# Substitutions in an antibody Fv directed at ribosomal protein uL23

The target is large ribosomal subunit protein uL23: MNLNDVIKGPLITEKLDKAREKFRQYSFIVDRKATKHDVARAVETLFKVTVEGVNTNIVRGKIKRVGRSIGKRPNFKKAVVTLKQGDSIELFEGGAA

The starting Fv, with VH and VL each numbered sequentially, is: VH: QVQLQESGAEVMKPGASVKISCKATGYIFTDAFMEWMKQRPGGGLEYIGEIRPRNGDTYYNEKFKGKATFTADTSSNTAYMQLSSLTSEDSAVYYCARVHPGESYWGQGTTLTVSS VL: DIELTQSPATLSVTPGDSVSLSCRASQSVLFFLHWYQQKSHEPPRLLIKYTSQLISGIPSRFSGSGSGTDFTLSINSVETEDFGMYFCGQRFSHPVTFGGGTKLEIK

Computed backbone of the complex, before any changes:
């Protein structure tokens, strides 16, 4: 799979921020067709880090209401990537606040 | 203290090949990628590509496929770039760069002059 | 390939002036935009990583901002040591690409 197509974006929540600090774990929204191997390769190449492990799961879309209509947001694939000691990805501290 | 020592300046004739070396010290050579860049006089930087010394994986910018070939020797902590079929367009300063999260260390540059 | 367009090409200033350098990407690079300084006869030096994160040892008069396609490097009160070339570079998508540079020179 093309490396440019694997990572769709970062996934940031309060719990994931703590996991990042304590366990060197970083979460991403990834292409649904991406395997753990695809994710590891993409993260290592794009961020120049060493990946120790990857866990993926499908996160179910939430049901939403728009007026009298009911819809469902698309499911997405989440990847949690564990880095080698001494490696980090600091993209979440970027500055346009 | 990370240091990248490139091989010395080269003067070459058109059609020849040259191999530029980049010896790394001050870090674990297999823990980081090595990138190669080209800079012509008065010009901007061009990314040639990269090698991962741990496993030999390479990526080449399409502009440089067939021109540049990367190798790495983990026993000597040295990365190499070979440039083939040299033309005057290959005259430039060539940098190796060790890229790791939050850091970027560059060699001093190797000046290549291709003249008839 | 993601094209980075820097402006202006040359910026002539007196020490003490404050300046802004622009970098525009042909498509989004999220926050994966980095700034480099290059002085004559030296390799480039990383100033700012990930849009706005100042590299250790770089003076606080340098700052970066932006996201997506539009990025700015600011130098508050330029000092004589700041003259030289400035490049933006993106590492979001292969191949890595750089802008054409902005020359900061003494007026």
């Amino acid at each position: 799979m093309n490396l440019n197509d694997v990572i769709k974006g970062p996934l940031i929540t309060e719990k994931l921020d703590k996991a990042r600090e304590k366990f060197r774990q970083y979460s991403f929204i990834v292409d649904r067709k991406a395997t753990k191997h695809d994710v590891a390769r993409a993260v290592e190449t794009l961020f120049k880090v060493t990946v120790e492990g990857v866990n993926t799961n499908i996160v179910r879309g939430k049901i939403k209401r728009v007026g009298r209509s009911i819809g469902k947001r698309p499911n997405f694939k989440k990847a949690v990537v564990t880095l080698k000691q001494g490696d980090s990805i600091e993209l979440f501290e970027g500055g346009a606040a | 203290q990370v240091q990248l020592q490139e091989s010395g300046a080269e003067v070459m004739k058109p059609g020849a090949s040259v191999k530029i070396s980049c010896k790394a010290t001050g870090y674990i050579f297999t823990d980081a990628f090595m990138e190669w860049m080209k800079q012509r006089p008065g010009g901007g930087l061009e990314y040639i590509g990269e090698i991962r010394p741990r496993n030999g994986d390479t990526y080449y910018n399409e502009k440089f496929k067939g021109k540049a070939t990367f190798t790495a020797d983990t026993s000597s902590n040295t990365a190499y770039m070979q440039l083939s079929s040299l033309t005057s367009e290959d005259s430039a300063v060539y940098y190796c760069a060790r890229v790791h999260p939050g850091e970027s260390y560059w060699g001093q540059g190797t000046t290549l002059t291709v003249s008839s | 390939d993601i094209e980075l367009t820097q402006s202006p090409a040359t910026l002539s200033v007196t020490p003490g002036d404050s300046v802004s350098l622009s970098c525009r990407a042909s498509q989004s690079v999220l926050f994966f935009l980095h700034w480099y300084q290059q002085k004559s006869h030296e390799p480039p030096r990383l100033l700012i990583k990930y849009t706005s994160q100042l590299i250790s040892g770089i003076p606080s008069r340098f700052s970066g901002s932006g996201s997506g396609t539009d990025f700015t490097l600011s130098i508050n009160s330029v000092e004589t040591e700041d003259f030289g070339m400035y490049f933006c570079g993106q590492r979001f998508s292969h191949p890595v690409t750089f802008g054409g540079g902005t020359k900061l020179e003494i007026k």

All structures and effects described here come from computation, and none has been measured in an experiment.

## The CDR loops of VH and VL

The first design carries VH F33→Y in CDR-H1. The starting Fv cannot be placed reliably on the target, so the partners of this phenylalanine, like those of every starting residue, are unknown. Predicted affinity falls, and the starting Fv remains the current lead. The variant's placement is also uncertain, leaving no contact to explain the cost of the added hydroxyl.

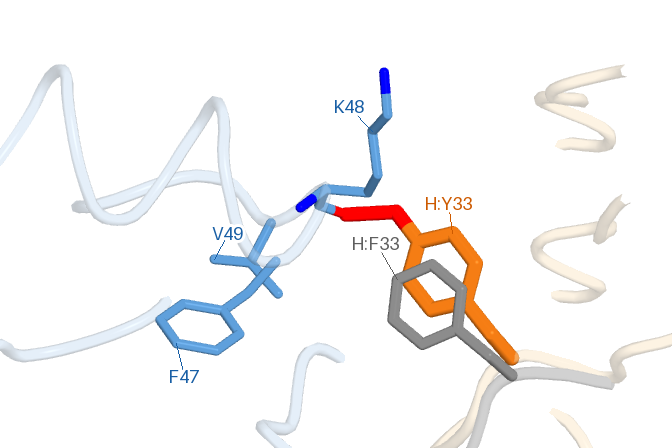
VH F33→Y near target F47, K48 and V49, with the earlier binder superposed on the new pose; the old side chain is gray, the new one orange and the target residues blue. Throughout, dashed lines are the polar contacts of just the one model drawn; only those that persist from model to model count as bonds in the text.

In CDR-L1, VL F32→Q exchanges an aromatic ring for a polar amide. The design ranks about level with the current lead, so the phenylalanine stays. Neither residue can be assigned contacts.

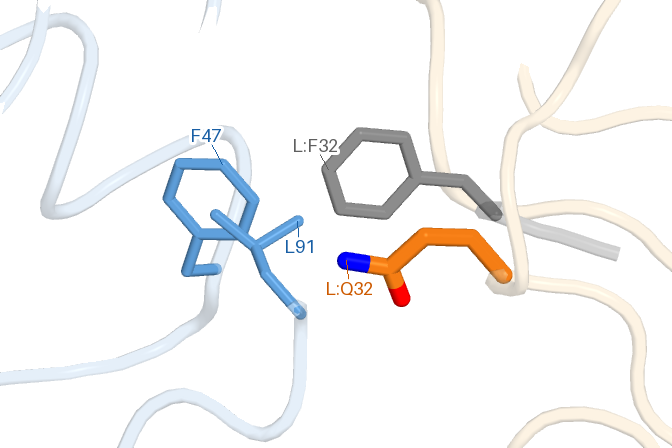
VL F32→Q, with target F47 and L91.

VH E50→Q removes a negative charge from CDR-H2 while roughly preserving the side chain's shape. Predicted affinity is essentially unchanged, and the substitution is set aside. With the binding mode unresolved, this says little about the value of the charge in a formed interface.

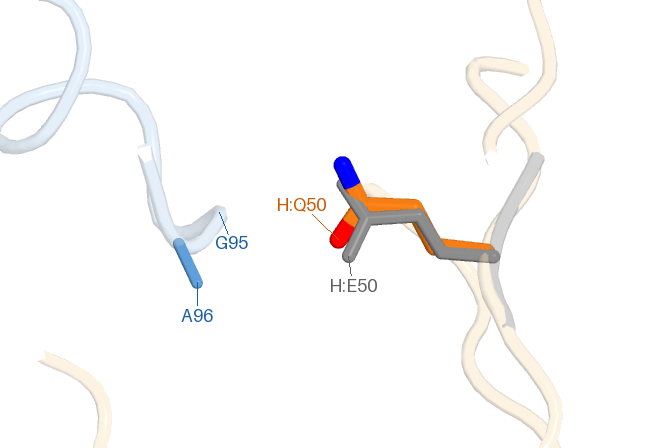
VH E50→Q near target G95 and A96, with the earlier binder superposed on the new pose.

VL H94→A reduces an imidazole-bearing side chain in CDR-L3 to a methyl group. This design comes out behind in the prediction and is dropped. Lost bulk or polarity could be responsible, but there is no dependable structure to support either reading.

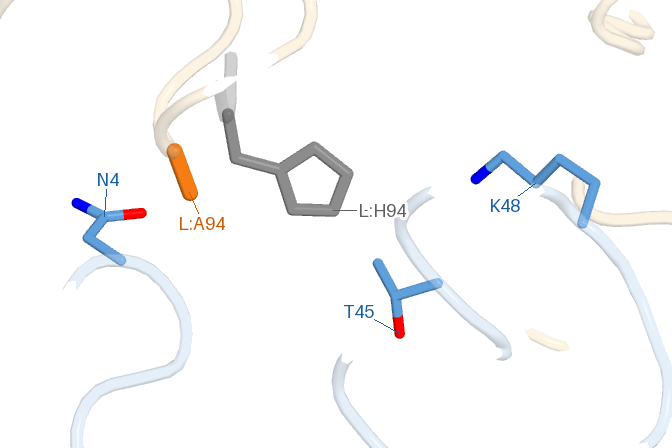
VL H94→A, with target N4, T45 and K48.

VH D31→S replaces an acidic residue of CDR-H1 with a small neutral one. The ranking hardly moves, and the aspartate is retained. How the Fv sits on the target remains unclear.

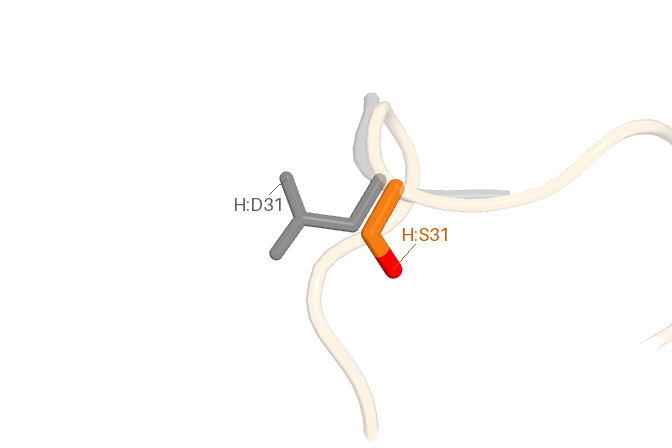
VH D31→S, with the earlier binder superposed on the new pose and no target residue near enough to draw.

VH R52→Q shortens a CDR-H2 side chain and removes its positive charge. The design ranks lower, so the arginine stays. Neither complex is defined well enough to show why.

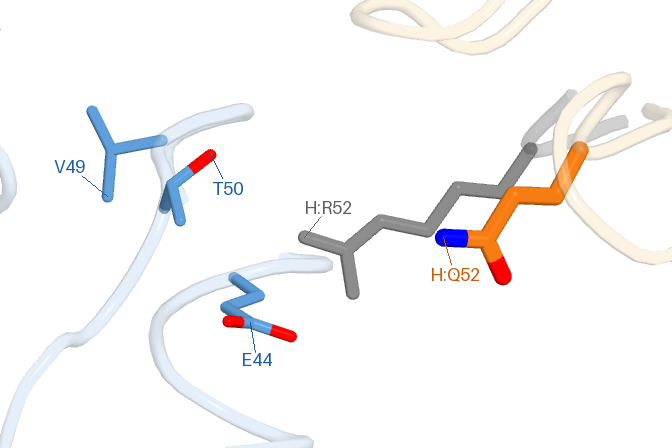
VH R52→Q, with target E44, V49 and T50.

VL H94→Q puts a flexible amide in place of the CDR-L3 histidine, whose contacts are unknown. Predicted affinity rises, and this design becomes the current lead. The Fv now has a credible placement, in which VL Q94 makes a backbone hydrogen bond to target N4, a helical residue. Because that bond involves the main chain, the side chain's role may be indirect. Alanine ranks below histidine here, so simply removing the ring is an unlikely explanation; glutamine may keep useful bulk or polarity while letting the loop settle against the helix.

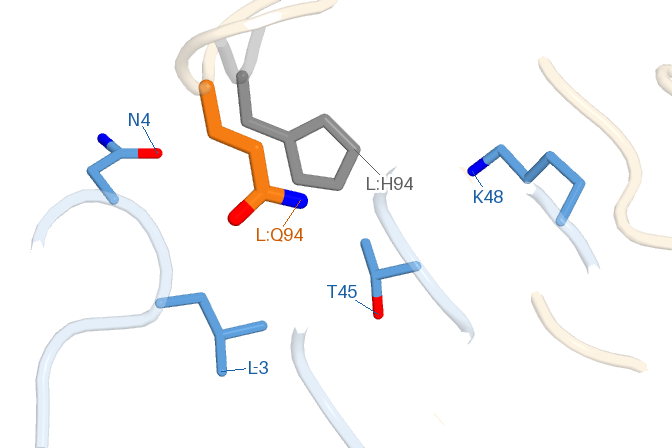
VL H94→Q, with target L3, N4, T45 and K48.

## VH around target K48

VH E35→Y introduces a large aromatic residue in CDR-H1, where the glutamate only grazes target K48. Predicted affinity falls sharply, and the substitution is discarded. The variant no longer has a reliable binding mode. This position usually points toward the junction of VH and VL, so tyrosine may crowd the base of the site, and the loss of a negative charge near the target lysine may add to the cost.

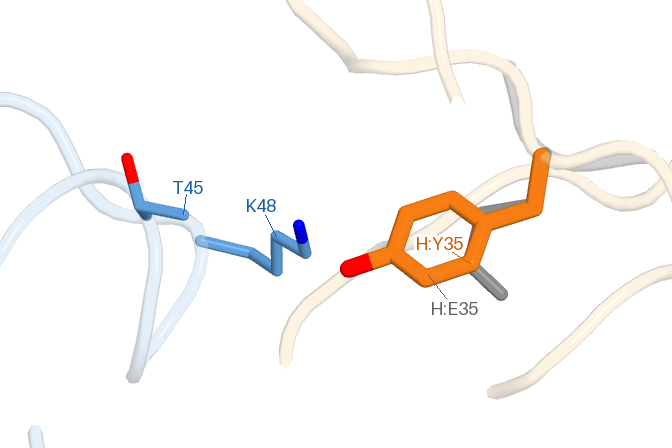
VH E35→Y near target T45 and K48, with the variant superposed on the earlier design's pose.

VH F33→W enlarges a ring that, in the current lead, rests against target K48. The design comes out ahead in the prediction and takes over as the current lead, with VL Q94 retained. Tryptophan keeps the contact with target K48 and extends to target E44, while the framework residue VL K49 comes to lie against target E90. The broader indole probably covers more of the aliphatic stems of the target's lysine and glutamate, which offer nonpolar surface despite their charged tips.

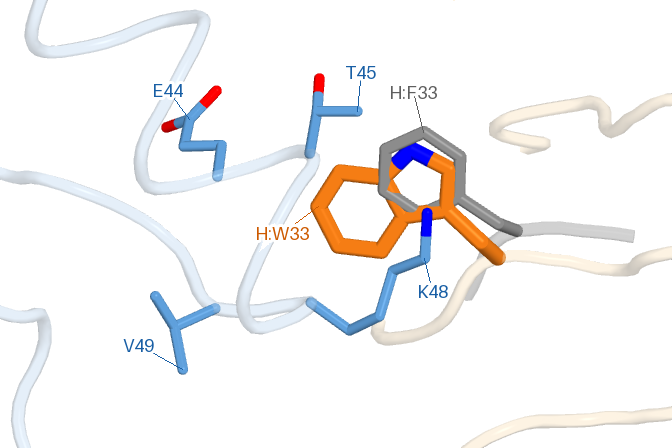
VH F33→W, with target E44, T45, K48 and V49.

In CDR-H3, VH P101→R replaces a proline that makes only glancing contact with target F47, K48, V49 and S88. Predicted affinity rises by a large margin, and the arginine joins VH W33 and VL Q94 in the current lead. VH R101 forms a main-chain hydrogen bond with the backbone of target K48, lies against target V49 and D87, and hydrogen bonds to the backbone of target G86. Its neighbours engage as well: VH H100 hydrogen bonds to target D87, and VH G102 pairs backbone to backbone with target F47.

The gain comes despite some apparent costs. VH E103 now approaches the like-charged target E90, VL K49 loses its packing against that glutamate, and the bond from VL Q94 to target N4 disappears. Proline lacks an amide hydrogen and restricts the main chain, so its removal plausibly frees CDR-H3 to pair with the target backbone, while the long arginine reaches the loop around target G86. This design alone cannot separate the two effects.

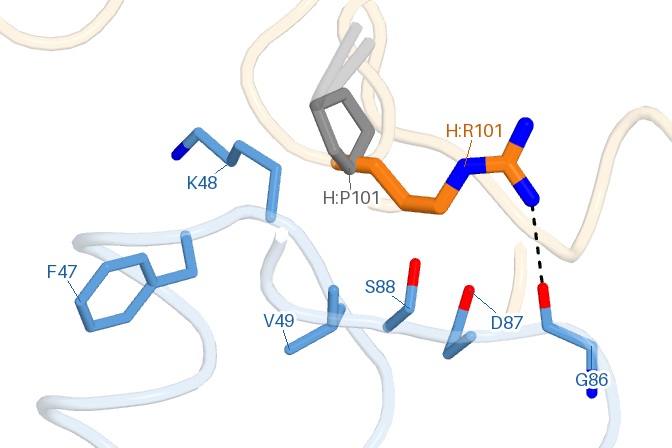
VH P101→R, with target F47, K48, V49, G86, D87 and S88.

## Nonpolar contacts around target F47 and K48

VL F31→V puts a smaller, branched side chain in CDR-L1, where the phenylalanine lies against target F47 and L91. The prediction scarcely separates the designs, and the current lead stands. Valine still meets target L91 but not F47, and VL F92 loses its contact with target N4. These lost contacts appear to contribute little, perhaps because other VL rings also cover target F47.

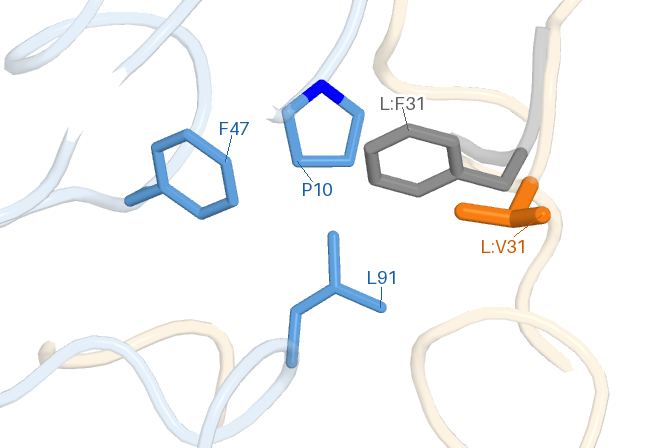
VL F31→V, with target P10, F47 and L91.

VH W33→Y alters the ring that now spans target E44, K48 and V49. This design ranks lower, so tryptophan is kept. Tyrosine retains only the packing against target K48, much as phenylalanine does in the earlier background. Both smaller rings fall behind tryptophan, which suggests that the position rewards a broad aromatic surface. Size alone does not explain why tyrosine also trails phenylalanine in the starting Fv.

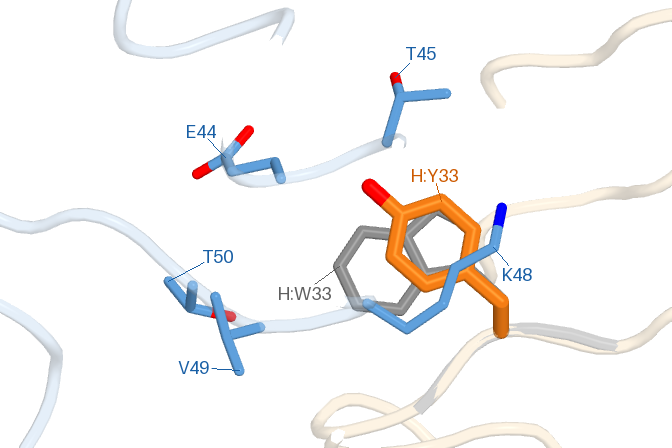
VH W33→Y, with target E44, T45, K48, V49 and T50.

VH V99→A trims a CDR-H3 residue that sits against target K48. Predicted affinity holds roughly steady, and the valine remains. Alanine still reaches the lysine; elsewhere, VL Q53 gains a hydrogen bond to the backbone of target E90, and VH R101 loses its packing with target V49. These shifts may offset each other, and the contact with the lysine seems not to need valine's branch.

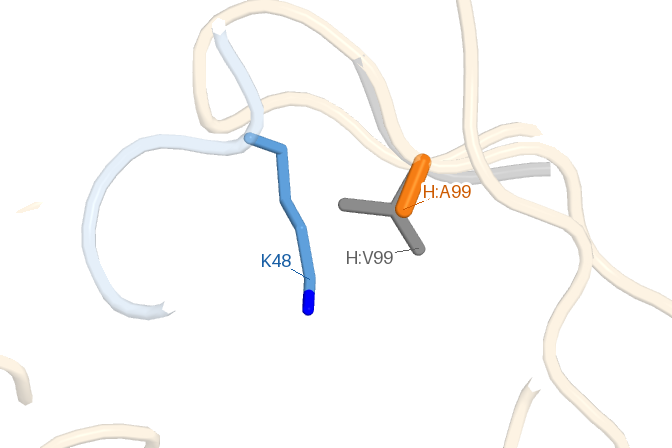
VH V99→A, with target K48.

## VL along the target helix bearing T45 and F47

VL Q94→N removes a methylene from the glutamine, which in the current lead rests on target T45. The design comes out about even and is not carried forward. The shorter asparagine only brushes the threonine, implying that close packing here matters little once CDR-H3 is engaged.

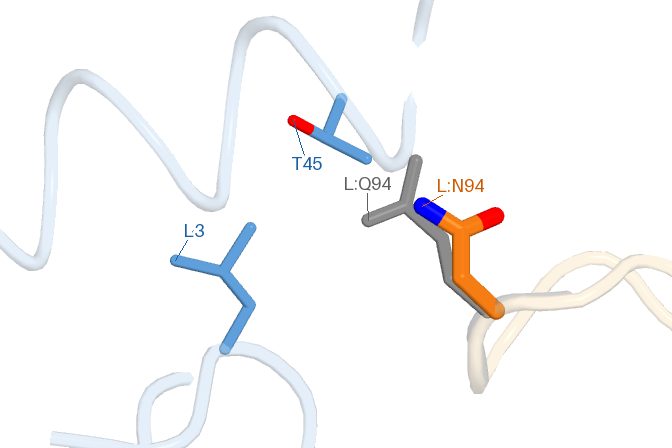
VL Q94→N, with target L3 and T45.

In CDR-L2, VL Y50→F takes the hydroxyl off a ring that contacts target F47. There is no appreciable change in predicted affinity, and the tyrosine is kept. Phenylalanine meets both target F47 and L91, and VH R101 gains a main-chain hydrogen bond with the backbone of target F47. The shared ring probably supplies what matters at this nonpolar patch, although the contacts do not explain why the additions bring no benefit.

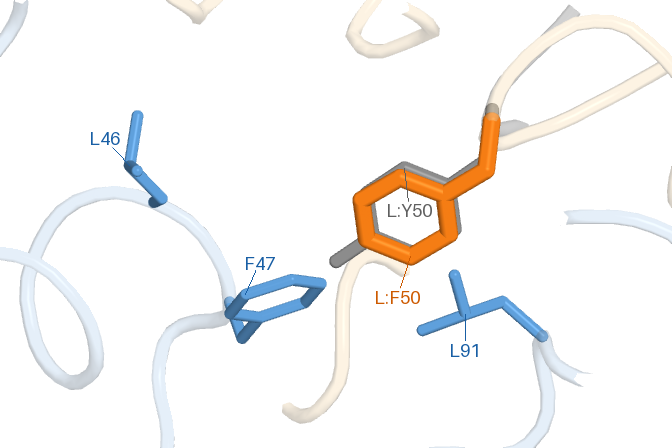
VL Y50→F, with target L46, F47 and L91.

## The interface as a whole

The best design overall combines VH F33→W, VH P101→R and VL H94→Q. It ranks far higher than the starting Fv, and its interface is predicted with moderate confidence.

Its sequence is: VH: QVQLQESGAEVMKPGASVKISCKATGYIFTDAWMEWMKQRPGGGLEYIGEIRPRNGDTYYNEKFKGKATFTADTSSNTAYMQLSSLTSEDSAVYYCARVHRGESYWGQGTTLTVSS VL: DIELTQSPATLSVTPGDSVSLSCRASQSVLFFLHWYQQKSHEPPRLLIKYTSQLISGIPSRFSGSGSGTDFTLSINSVETEDFGMYFCGQRFSQPVTFGGGTKLEIK

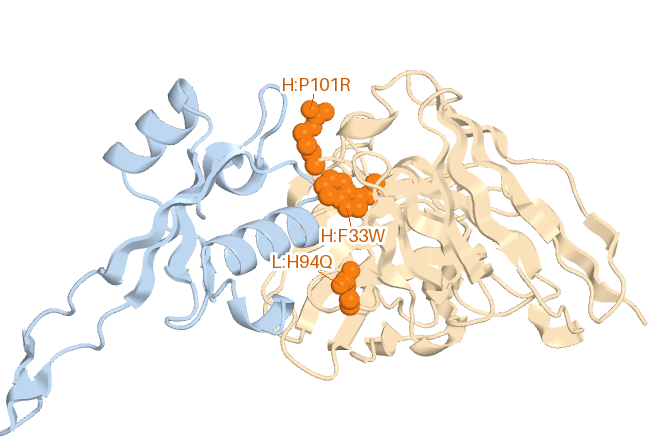
The whole final complex, with the target pale blue, the binder pale orange and the side chains that differ from the start shown as orange spheres.

The predictions favor a binder centred on target F47, K48 and V49 and the nearby loop at target G86 and D87. The clearest preferences are for arginine over proline at VH 101, where CDR-H3 pairs with the target backbone, and for tryptophan at VH 33, spanning target E44, K48 and V49. VL 94 favors glutamine over histidine, and asparagine serves about as well in the final background. Either valine or alanine suits VH 99.

Modelled salt bridges surround this centre, joining VH E50 to target K48, VH R52 to target E44, VH D31 to target K84 and VL K49 to target E90. Their individual worth is uncertain, since none is substituted after the binding mode becomes clear. The like-charge approaches of VH R54 to target K84 and VH E103 to target E90 are also untested. VL F31, F32 and Y50 together cover the nonpolar patch of target L46, F47 and L91, with valine tolerated at VL 31 and phenylalanine at VL 50.

The predictions argue most strongly against tyrosine in place of VH E35 and proline at VH 101, and they also disfavor smaller rings at VH 33. Alanine at VL 94 and glutamine at VH 52 are best avoided too, although that evidence comes only from the poorly defined starting complex.